The target is the ferritin-like metal-binding protein YciE from Oceanospirillaceae, and the binder is a nanobody, a small antibody domain that grips mainly through three loops, CDR1, CDR2 and CDR3. Everything said here about structure and binding comes from computation; nothing has been tested at the bench.

Target sequence: MSYRTVGDILEFSEGLHRHASALYEQLRDDTQRERVDMMLKLLADHEQRLATALERYRDGNKAAILNEWHQFEAADVADIVMDAKELHMDISVTELVQLALKVDDYLISAYQQLAAEASSAEVRALFEDLANLEQAEKISAVRAALSVDDW
Starting binder sequence: QVQLVESGGGLVQAGGSLRLSCAVSGRTSNIRFFGWFRQAPGKEREFVAGIQWKDGATYVADSAKGRFTISRDNAKNSVYLQMDSLKPEDTALYYCAASHFPFGYGADWEGLSDYWGQGTQVTVSS

Structure prediction before any mutation:
């Protein structure tokens, strides 16, 4: 059974998004395919926006809220963290989107569970807001992917 | 984007000392953890030591405890590995790595590292 503060959970979530963004940017150096490069840029920006939002939530909350302890499992990071060996030059736009959504779907589920188990109304509202933010960015990423695929 | 360049490797006698340096450049404001890894021929890359950027807490693998010390110099954007009481089994290619993840999440520090240097060779003769 693992416990983390709200602040630690936000740091972990930010790390996931920045890791994904870094991988997508690195792959742009390797790909020769214009549509894949466009999608990598869109996904890197998507992840960067989410990381920046998490940083703002951390900066905008009281220390008391950030120091609250909650049960949080960060296990199976290998199941959600992409590395360069899983991304290759033949990868399709569809495959890229599917990999990117694994991070978003993991965090949406984690935030919903944290909100349901929250010890205070403020912590519940924080994680509900984060779940909604992730869902909105997920929809935006899917719409962008459909636009790239139509070309 | 973060770039890491290792230096300070070389040939040293058993019982000797060596100091590795990792020069860090690029956008580092969101890096939470720096680490040293090593890979001996025919073996998997393994964690050696790491430093959490927020509070300076350090972590050293059991094989290196009491012999290796990791430190940082924020003014020079550098991370160091001081290696004392070197043994032939310390012979390896040593890599500096940086991560957006703080220490204490996940079991696989190699997989959590976002940026890697090219490595510097350390050879310990008996």

In its modelled pose, the starting design lies mostly against helices of the target, with CDR3 doing much of the work. Phe101 of the binder packs on the target's Phe12, Gly15, Leu16 and His19. Nearby, the binder's Tyr105 packs on Arg4, Phe12 and Ala74, and its side chain hydrogen-bonds to the backbone of Asp8. Further along CDR3, Leu112 meets Val77, Asp114 meets His19 and Gln26, and Tyr115 meets Ala22. His100 rests on Arg18, as does Asn30 from CDR1. Two positive binder residues, Arg32 in CDR1 and Lys54 in CDR2, form salt bridges with the target's acidic Glu11, and Arg32 also reaches Glu14, though it sits close to the like-charged Arg58.

Problem 1: Two mutations are made together, Asn30Asp in CDR1 and Gly111Lys in CDR3. Is the Asn30Asp plus Gly111Lys variant worth pursuing for binding?

Solution: Yes, it is predicted to bind better, and it becomes the running best. Asn30 already packs on the target's Arg18; Asp30 keeps that contact and adds a salt bridge. Gly111 makes only a marginal contact with His19, whereas Lys111 packs on Asp83 and forms a salt bridge with it. Pairing opposite charges at both places plausibly helps, but this trial cannot say how much each mutation contributes.

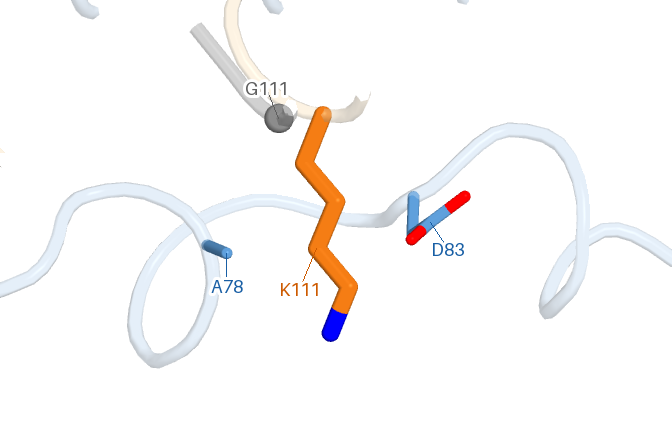
Close-up of Gly111Lys, with the target's Ala78 and Asp83 drawn. Each close-up shows one of several predicted models, with close polar atoms joined by dashes; the discussion ignores those that don't recur across predictions.

Problem 2: True or false: His100Glu, in CDR3, makes the binder a weaker binder of the target.

Solution: True; the model expects it to become far weaker, so His100 stays. In the running best, His100 packs on the target's Arg18. A negative side chain beside an arginine sounds attractive, yet the model settles on no reliable pose for this variant, so there are no new contacts to compare. Charge attraction alone, it seems, does not replace what the histidine ring provides.

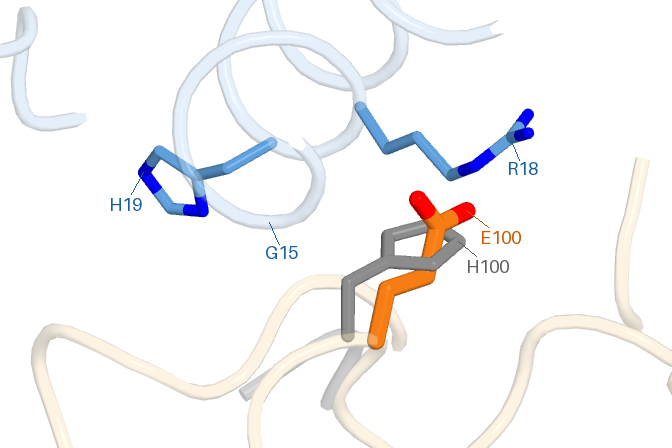
Close-up of His100Glu, the variant laid onto the earlier design's pose, with the target's Gly15, Arg18 and His19 drawn.

Problem 3: Should Asp30Ser, in CDR1, be considered a gain-of-binding variant?

Solution: No, binding is predicted to be about neutral, and Asp30 is kept. Asp30 packs on the target's Arg18 and forms a salt bridge with it. Ser30 still packs there and replaces the salt bridge with a hydrogen bond. Elsewhere, Arg32 of the binder loses its salt bridge with Glu11 while Lys54 gains one. A small polar group probably serves Arg18 nearly as well as a charged one, which hints that Asp30 was not the main source of the gain in trial 1.

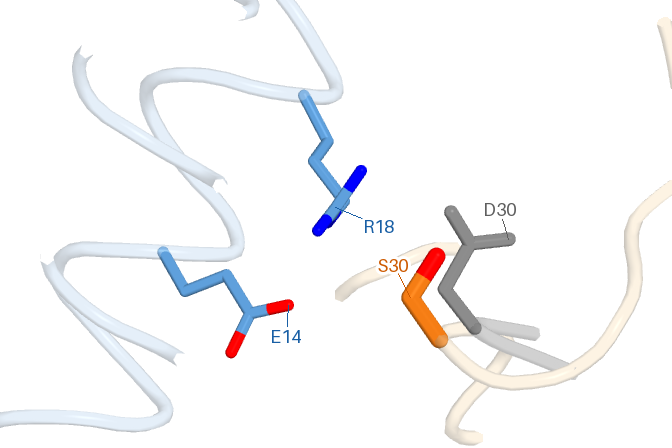
Close-up of Asp30Ser, with the target's Glu14 and Arg18 drawn.

Problem 4: Assuming the Phe101Trp variant, changed in CDR3, were built, would it beat the running best at binding the target?

Solution: Probably not; it is predicted to fall far short, and Phe101 remains. Phe101 packs on Phe12, Gly15, Leu16 and His19 of the target. The variant yields no trustworthy pose, so its contacts cannot be read. Both side chains are aromatic, so size is the likelier problem: tryptophan may be too large for a space that phenylalanine fills.

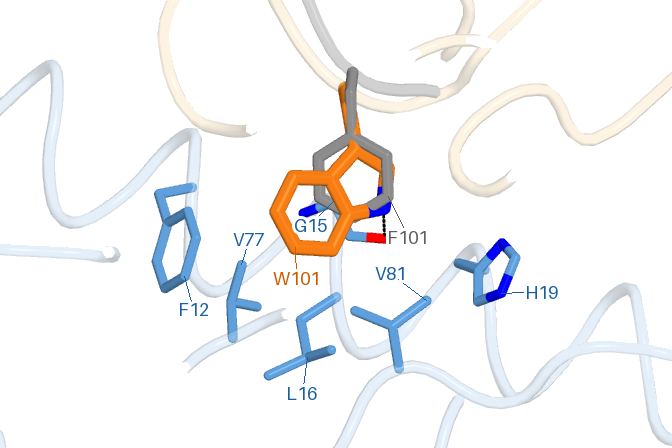
Close-up of Phe101Trp, with the target's Phe12, Gly15, Leu16, His19, Val77 and Val81 drawn.

Problem 5: Imagine a version of this binder that differs from the running best only by Tyr105Arg, in CDR3. How would its affinity for the target compare?

Solution: Its predicted affinity is lower, so Tyr105 stays. Tyr105 packs on the target's Arg4 and Phe12, and its side chain hydrogen-bonds to the backbone of Asp8. Arg105 holds no lasting contact with the target, and the neighboring Gly104 loses its backbone hydrogen bond to Arg4. Arginine has no aromatic ring to offer Phe12, which may be why the site is lost.

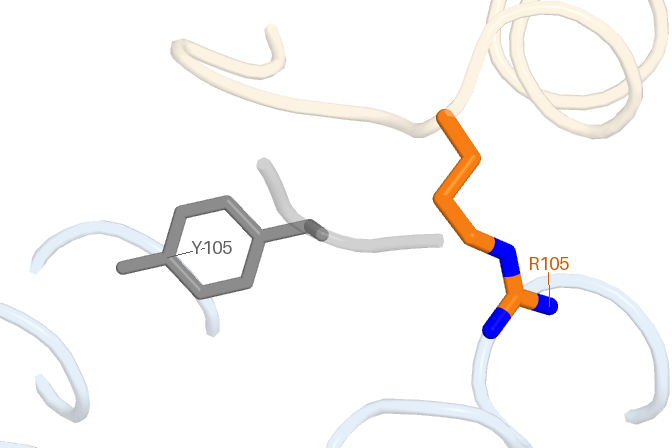
Close-up of Tyr105Arg, the old binder laid onto the new pose, with no target residue close enough to be drawn.

Problem 6: Is the His100Ile variant worth pursuing for binding?

Solution: No, it is predicted to bind far worse, and His100 is retained. Again the contact at stake is the packing on the target's Arg18, and again the model gives no dependable pose. Isoleucine is greasy but neither aromatic nor polar, so bulk without those qualities appears not to be enough here.

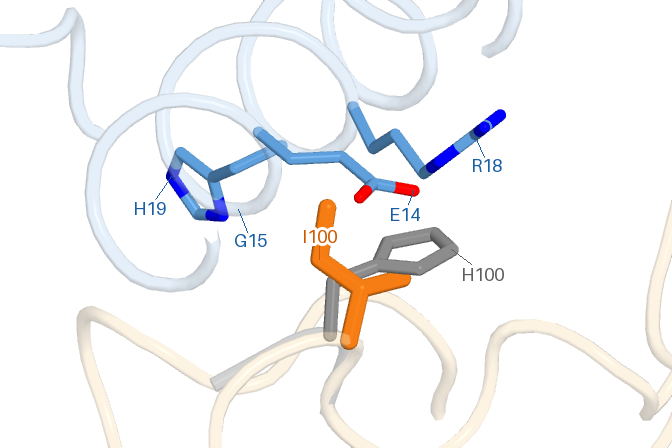
Close-up of His100Ile, the variant laid onto the earlier design's pose, with the target's Glu14, Gly15, Arg18 and His19 drawn.

Problem 7: True or false: Tyr115Trp, near the end of CDR3, makes the binder a weaker binder of the target.

Solution: True, it is predicted to become weaker, and the running best is unchanged. Tyr115 packs on the target's small Ala22, while Trp115 keeps no steady contact. Asp30 also loses its salt bridge with Arg18, and Asp114 loses its backbone hydrogen bond to Gln26, though Tyr105 gains packing on Phe72. The larger tryptophan may simply fit poorly here.

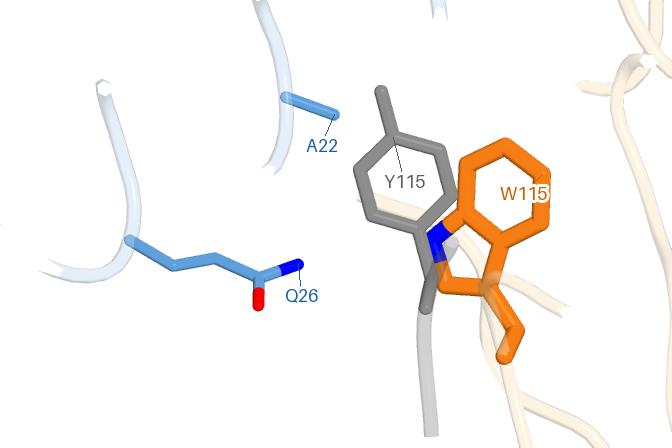
Close-up of Tyr115Trp, with the target's Ala22 and Gln26 drawn.

Problem 8: Should Trp109Leu, in CDR3, be considered a gain-of-binding variant?

Solution: Yes, it is predicted to gain binding, and Leu109 joins the running best. Neither Trp109 nor Leu109 has a steady contact with the target. The one recorded change is that the binder's Phe101 now also packs on Val81. That is a thin explanation, and the contacts do not show why this mutation helps.

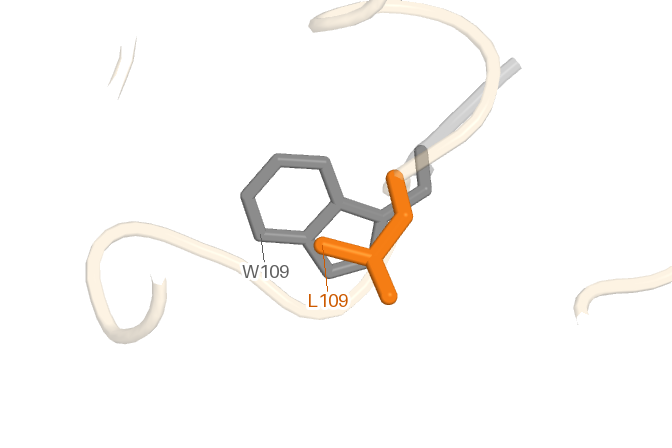
Close-up of Trp109Leu, with no target residue close enough to be drawn.

Problem 9: Assuming the Gly104Trp variant, changed in CDR3, were built, would it beat the running best at binding the target?

Solution: Probably not; it is predicted to fall short, and Gly104 stays. Trp104 does find partners, packing on the target's Arg4, Phe12, Phe72 and Ala74. In exchange, the backbone hydrogen bond from Gly104 to Arg4 goes, Tyr105 loses its packing on Arg4 and its hydrogen bond to the Asp8 backbone, and Phe101 loses Val81. The bulky newcomer probably crowds out contacts that were worth more.

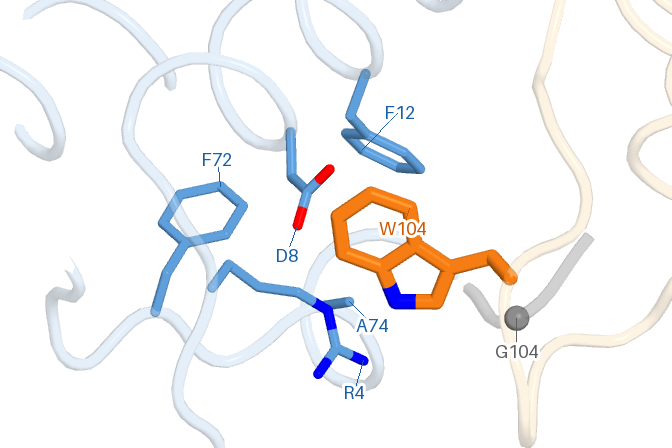
Close-up of Gly104Trp, with the target's Arg4, Asp8, Phe12, Phe72 and Ala74 drawn.

Problem 10: Imagine a version of this binder that differs from the running best only by His100Ser. How would its affinity for the target compare?

Solution: Far lower, according to the prediction, so His100 holds its place. The histidine's packing on Arg18 is once more what is given up, and no reliable pose replaces it. Serine is polar but small. Since acidic, greasy and small replacements all fail in the model, the histidine ring itself is the likely asset.

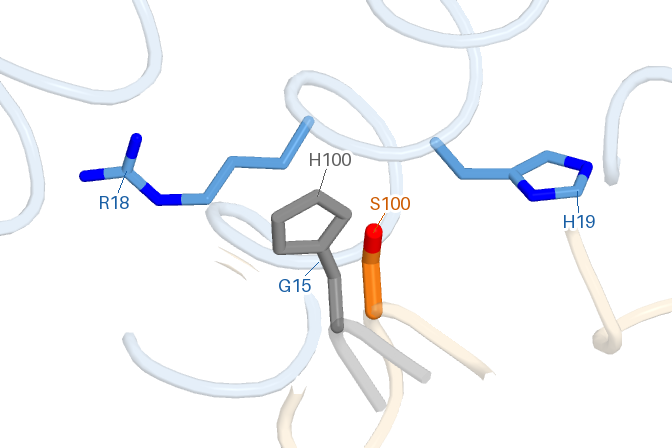
Close-up of His100Ser, with the target's Gly15, Arg18 and His19 drawn.

Problem 11: Is the Tyr105Lys variant worth pursuing for binding?

Solution: No, it is predicted to bind far worse, and Tyr105 is kept. In the running best, Tyr105 packs on the target's Arg4, Phe12 and Phe72 and hydrogen-bonds to the Asp8 backbone. Lys105 makes no steady contact, and Gly104 loses its bond to Arg4. As with arginine, a flexible positive chain seems unable to stand in for the aromatic ring.

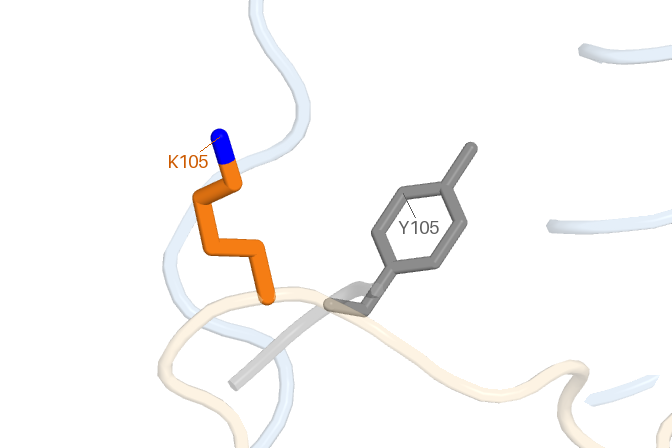
Close-up of Tyr105Lys, the old binder laid onto the new pose, with no target residue close enough to be drawn.

Problem 12: True or false: Tyr105Pro makes the binder a weaker binder of the target.

Solution: True, and the predicted loss is large; Tyr105 remains. Pro105 keeps none of the tyrosine's contacts. The backbone bond from Gly104 to Arg4 disappears too, as do Lys111's packing on Val81 and its hydrogen bond to that residue's backbone. Proline carries no charge, so the shared fault of the three replacements is more likely the missing aromatic ring.

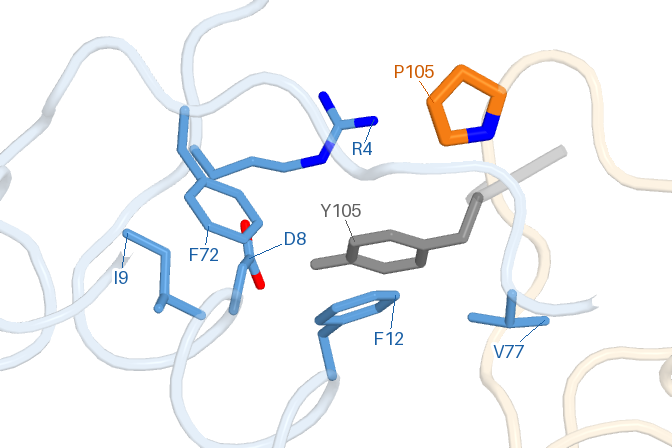
Close-up of Tyr105Pro, with the target's Arg4, Asp8, Ile9, Phe12, Phe72 and Val77 drawn.

Problem 13: Should Asp114Tyr, in CDR3, be considered a gain-of-binding variant?

Solution: No, it is predicted to lose binding, and Asp114 stays for now. Asp114 packs on and hydrogen-bonds to the target's His19, and its backbone bonds to Gln26. Tyr114 has no steady contact. The whole pose shifts, costing Phe101 its packing on Val81 and Lys111 its bond to the Ala78 backbone, while Arg27 gains a bond to Gln48. Tyrosine's bulk may force that shift.

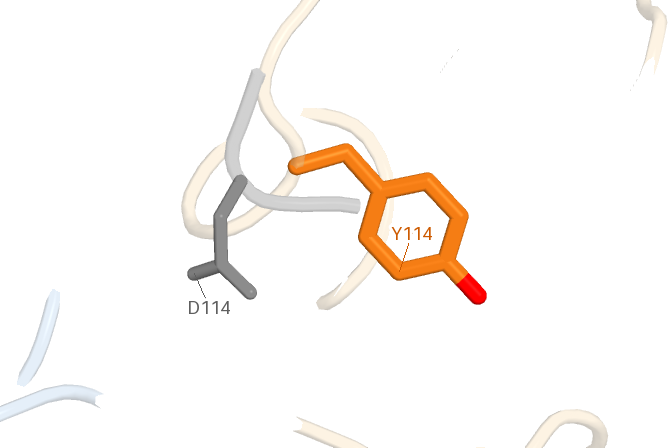
Close-up of Asp114Tyr, the old binder laid onto the new pose, with no target residue close enough to be drawn.

Problem 14: Assuming the Lys111Ile variant were built, would it beat the running best at binding the target?

Solution: Probably not; the prediction puts it behind, and Lys111 is kept. Lys111 hydrogen-bonds to the backbones of Ala78 and Val81 and packs on Val81 and Asp83. Ile111 keeps only the packing on Asp83, while Phe101 and Leu112 exchange Val81 for Val77. An isoleucine side chain can neither hydrogen-bond nor answer the charge of Asp83, which plausibly accounts for the loss.

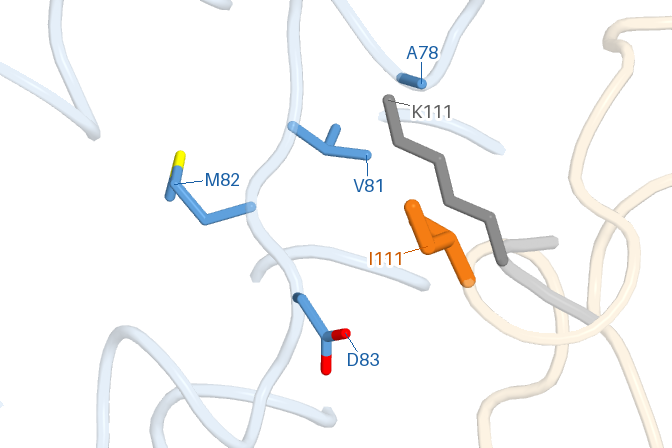
Close-up of Lys111Ile, with the target's Ala78, Val81, Met82 and Asp83 drawn.

Problem 15: Imagine a version of this binder that differs from the running best only by Asp114Val. How would its affinity for the target compare?

Solution: Far higher, by prediction, and Val114 enters the running best. The hydrogen bond from Asp114 to His19 is lost, but Val114 packs on His19, Ala22 and Leu23 and keeps the backbone bond to Gln26. Arg32's packing on Glu11 is the only other loss. A compact, greasy side chain probably suits this largely nonpolar spot better than a charged one or a bulky tyrosine.

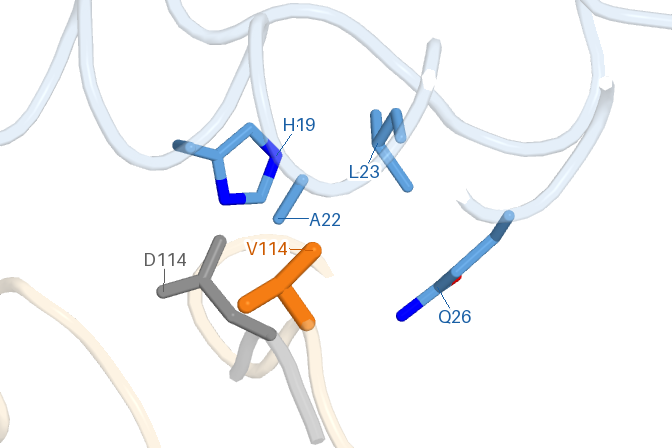
Close-up of Asp114Val, with the target's His19, Ala22, Leu23 and Gln26 drawn.

The overall best is therefore the starting design with Asn30Asp, Trp109Leu, Gly111Lys and Asp114Val, and it is predicted to bind far better than the start.

Final binder sequence: QVQLVESGGGLVQAGGSLRLSCAVSGRTSDIRFFGWFRQAPGKEREFVAGIQWKDGATYVADSAKGRFTISRDNAKNSVYLQMDSLKPEDTALYYCAASHFPFGYGADLEKLSVYWGQGTQVTVSS

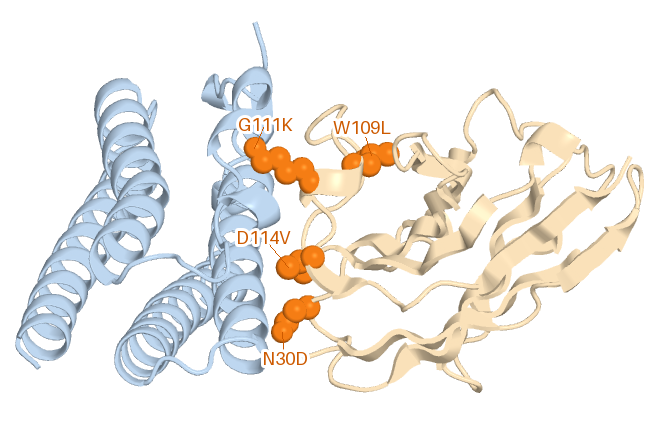
The whole final complex, with the target in pale blue, the binder in pale orange, and the side chains that differ from the start as orange spheres.

What does this target want from a binder? The predictions favor a CDR3 whose aromatic residues stay as they are: Phe101 against Phe12, Gly15, Leu16 and His19, where the larger tryptophan fails, and Tyr105 against Arg4 and Phe12, where arginine, lysine and proline all fail. His100, over Arg18, tolerates none of the three replacements tried, and Tyr115, beside Ala22, does not welcome tryptophan. Position 104 is best left as glycine, since added bulk there disturbs Tyr105. Position 111 favors a lysine that can reach Asp83 and nearby backbone, and position 114 favors a small greasy side chain such as valine over aspartate or tyrosine. Position 30 is more forgiving: aspartate and serine come out about even beside Arg18, and asparagine was never compared on its own. Leucine at 109 helps for reasons the contacts leave open. Above all, the predictions warn against judging a mutation by its own new contacts alone, because Trp104 gains several and still loses ground.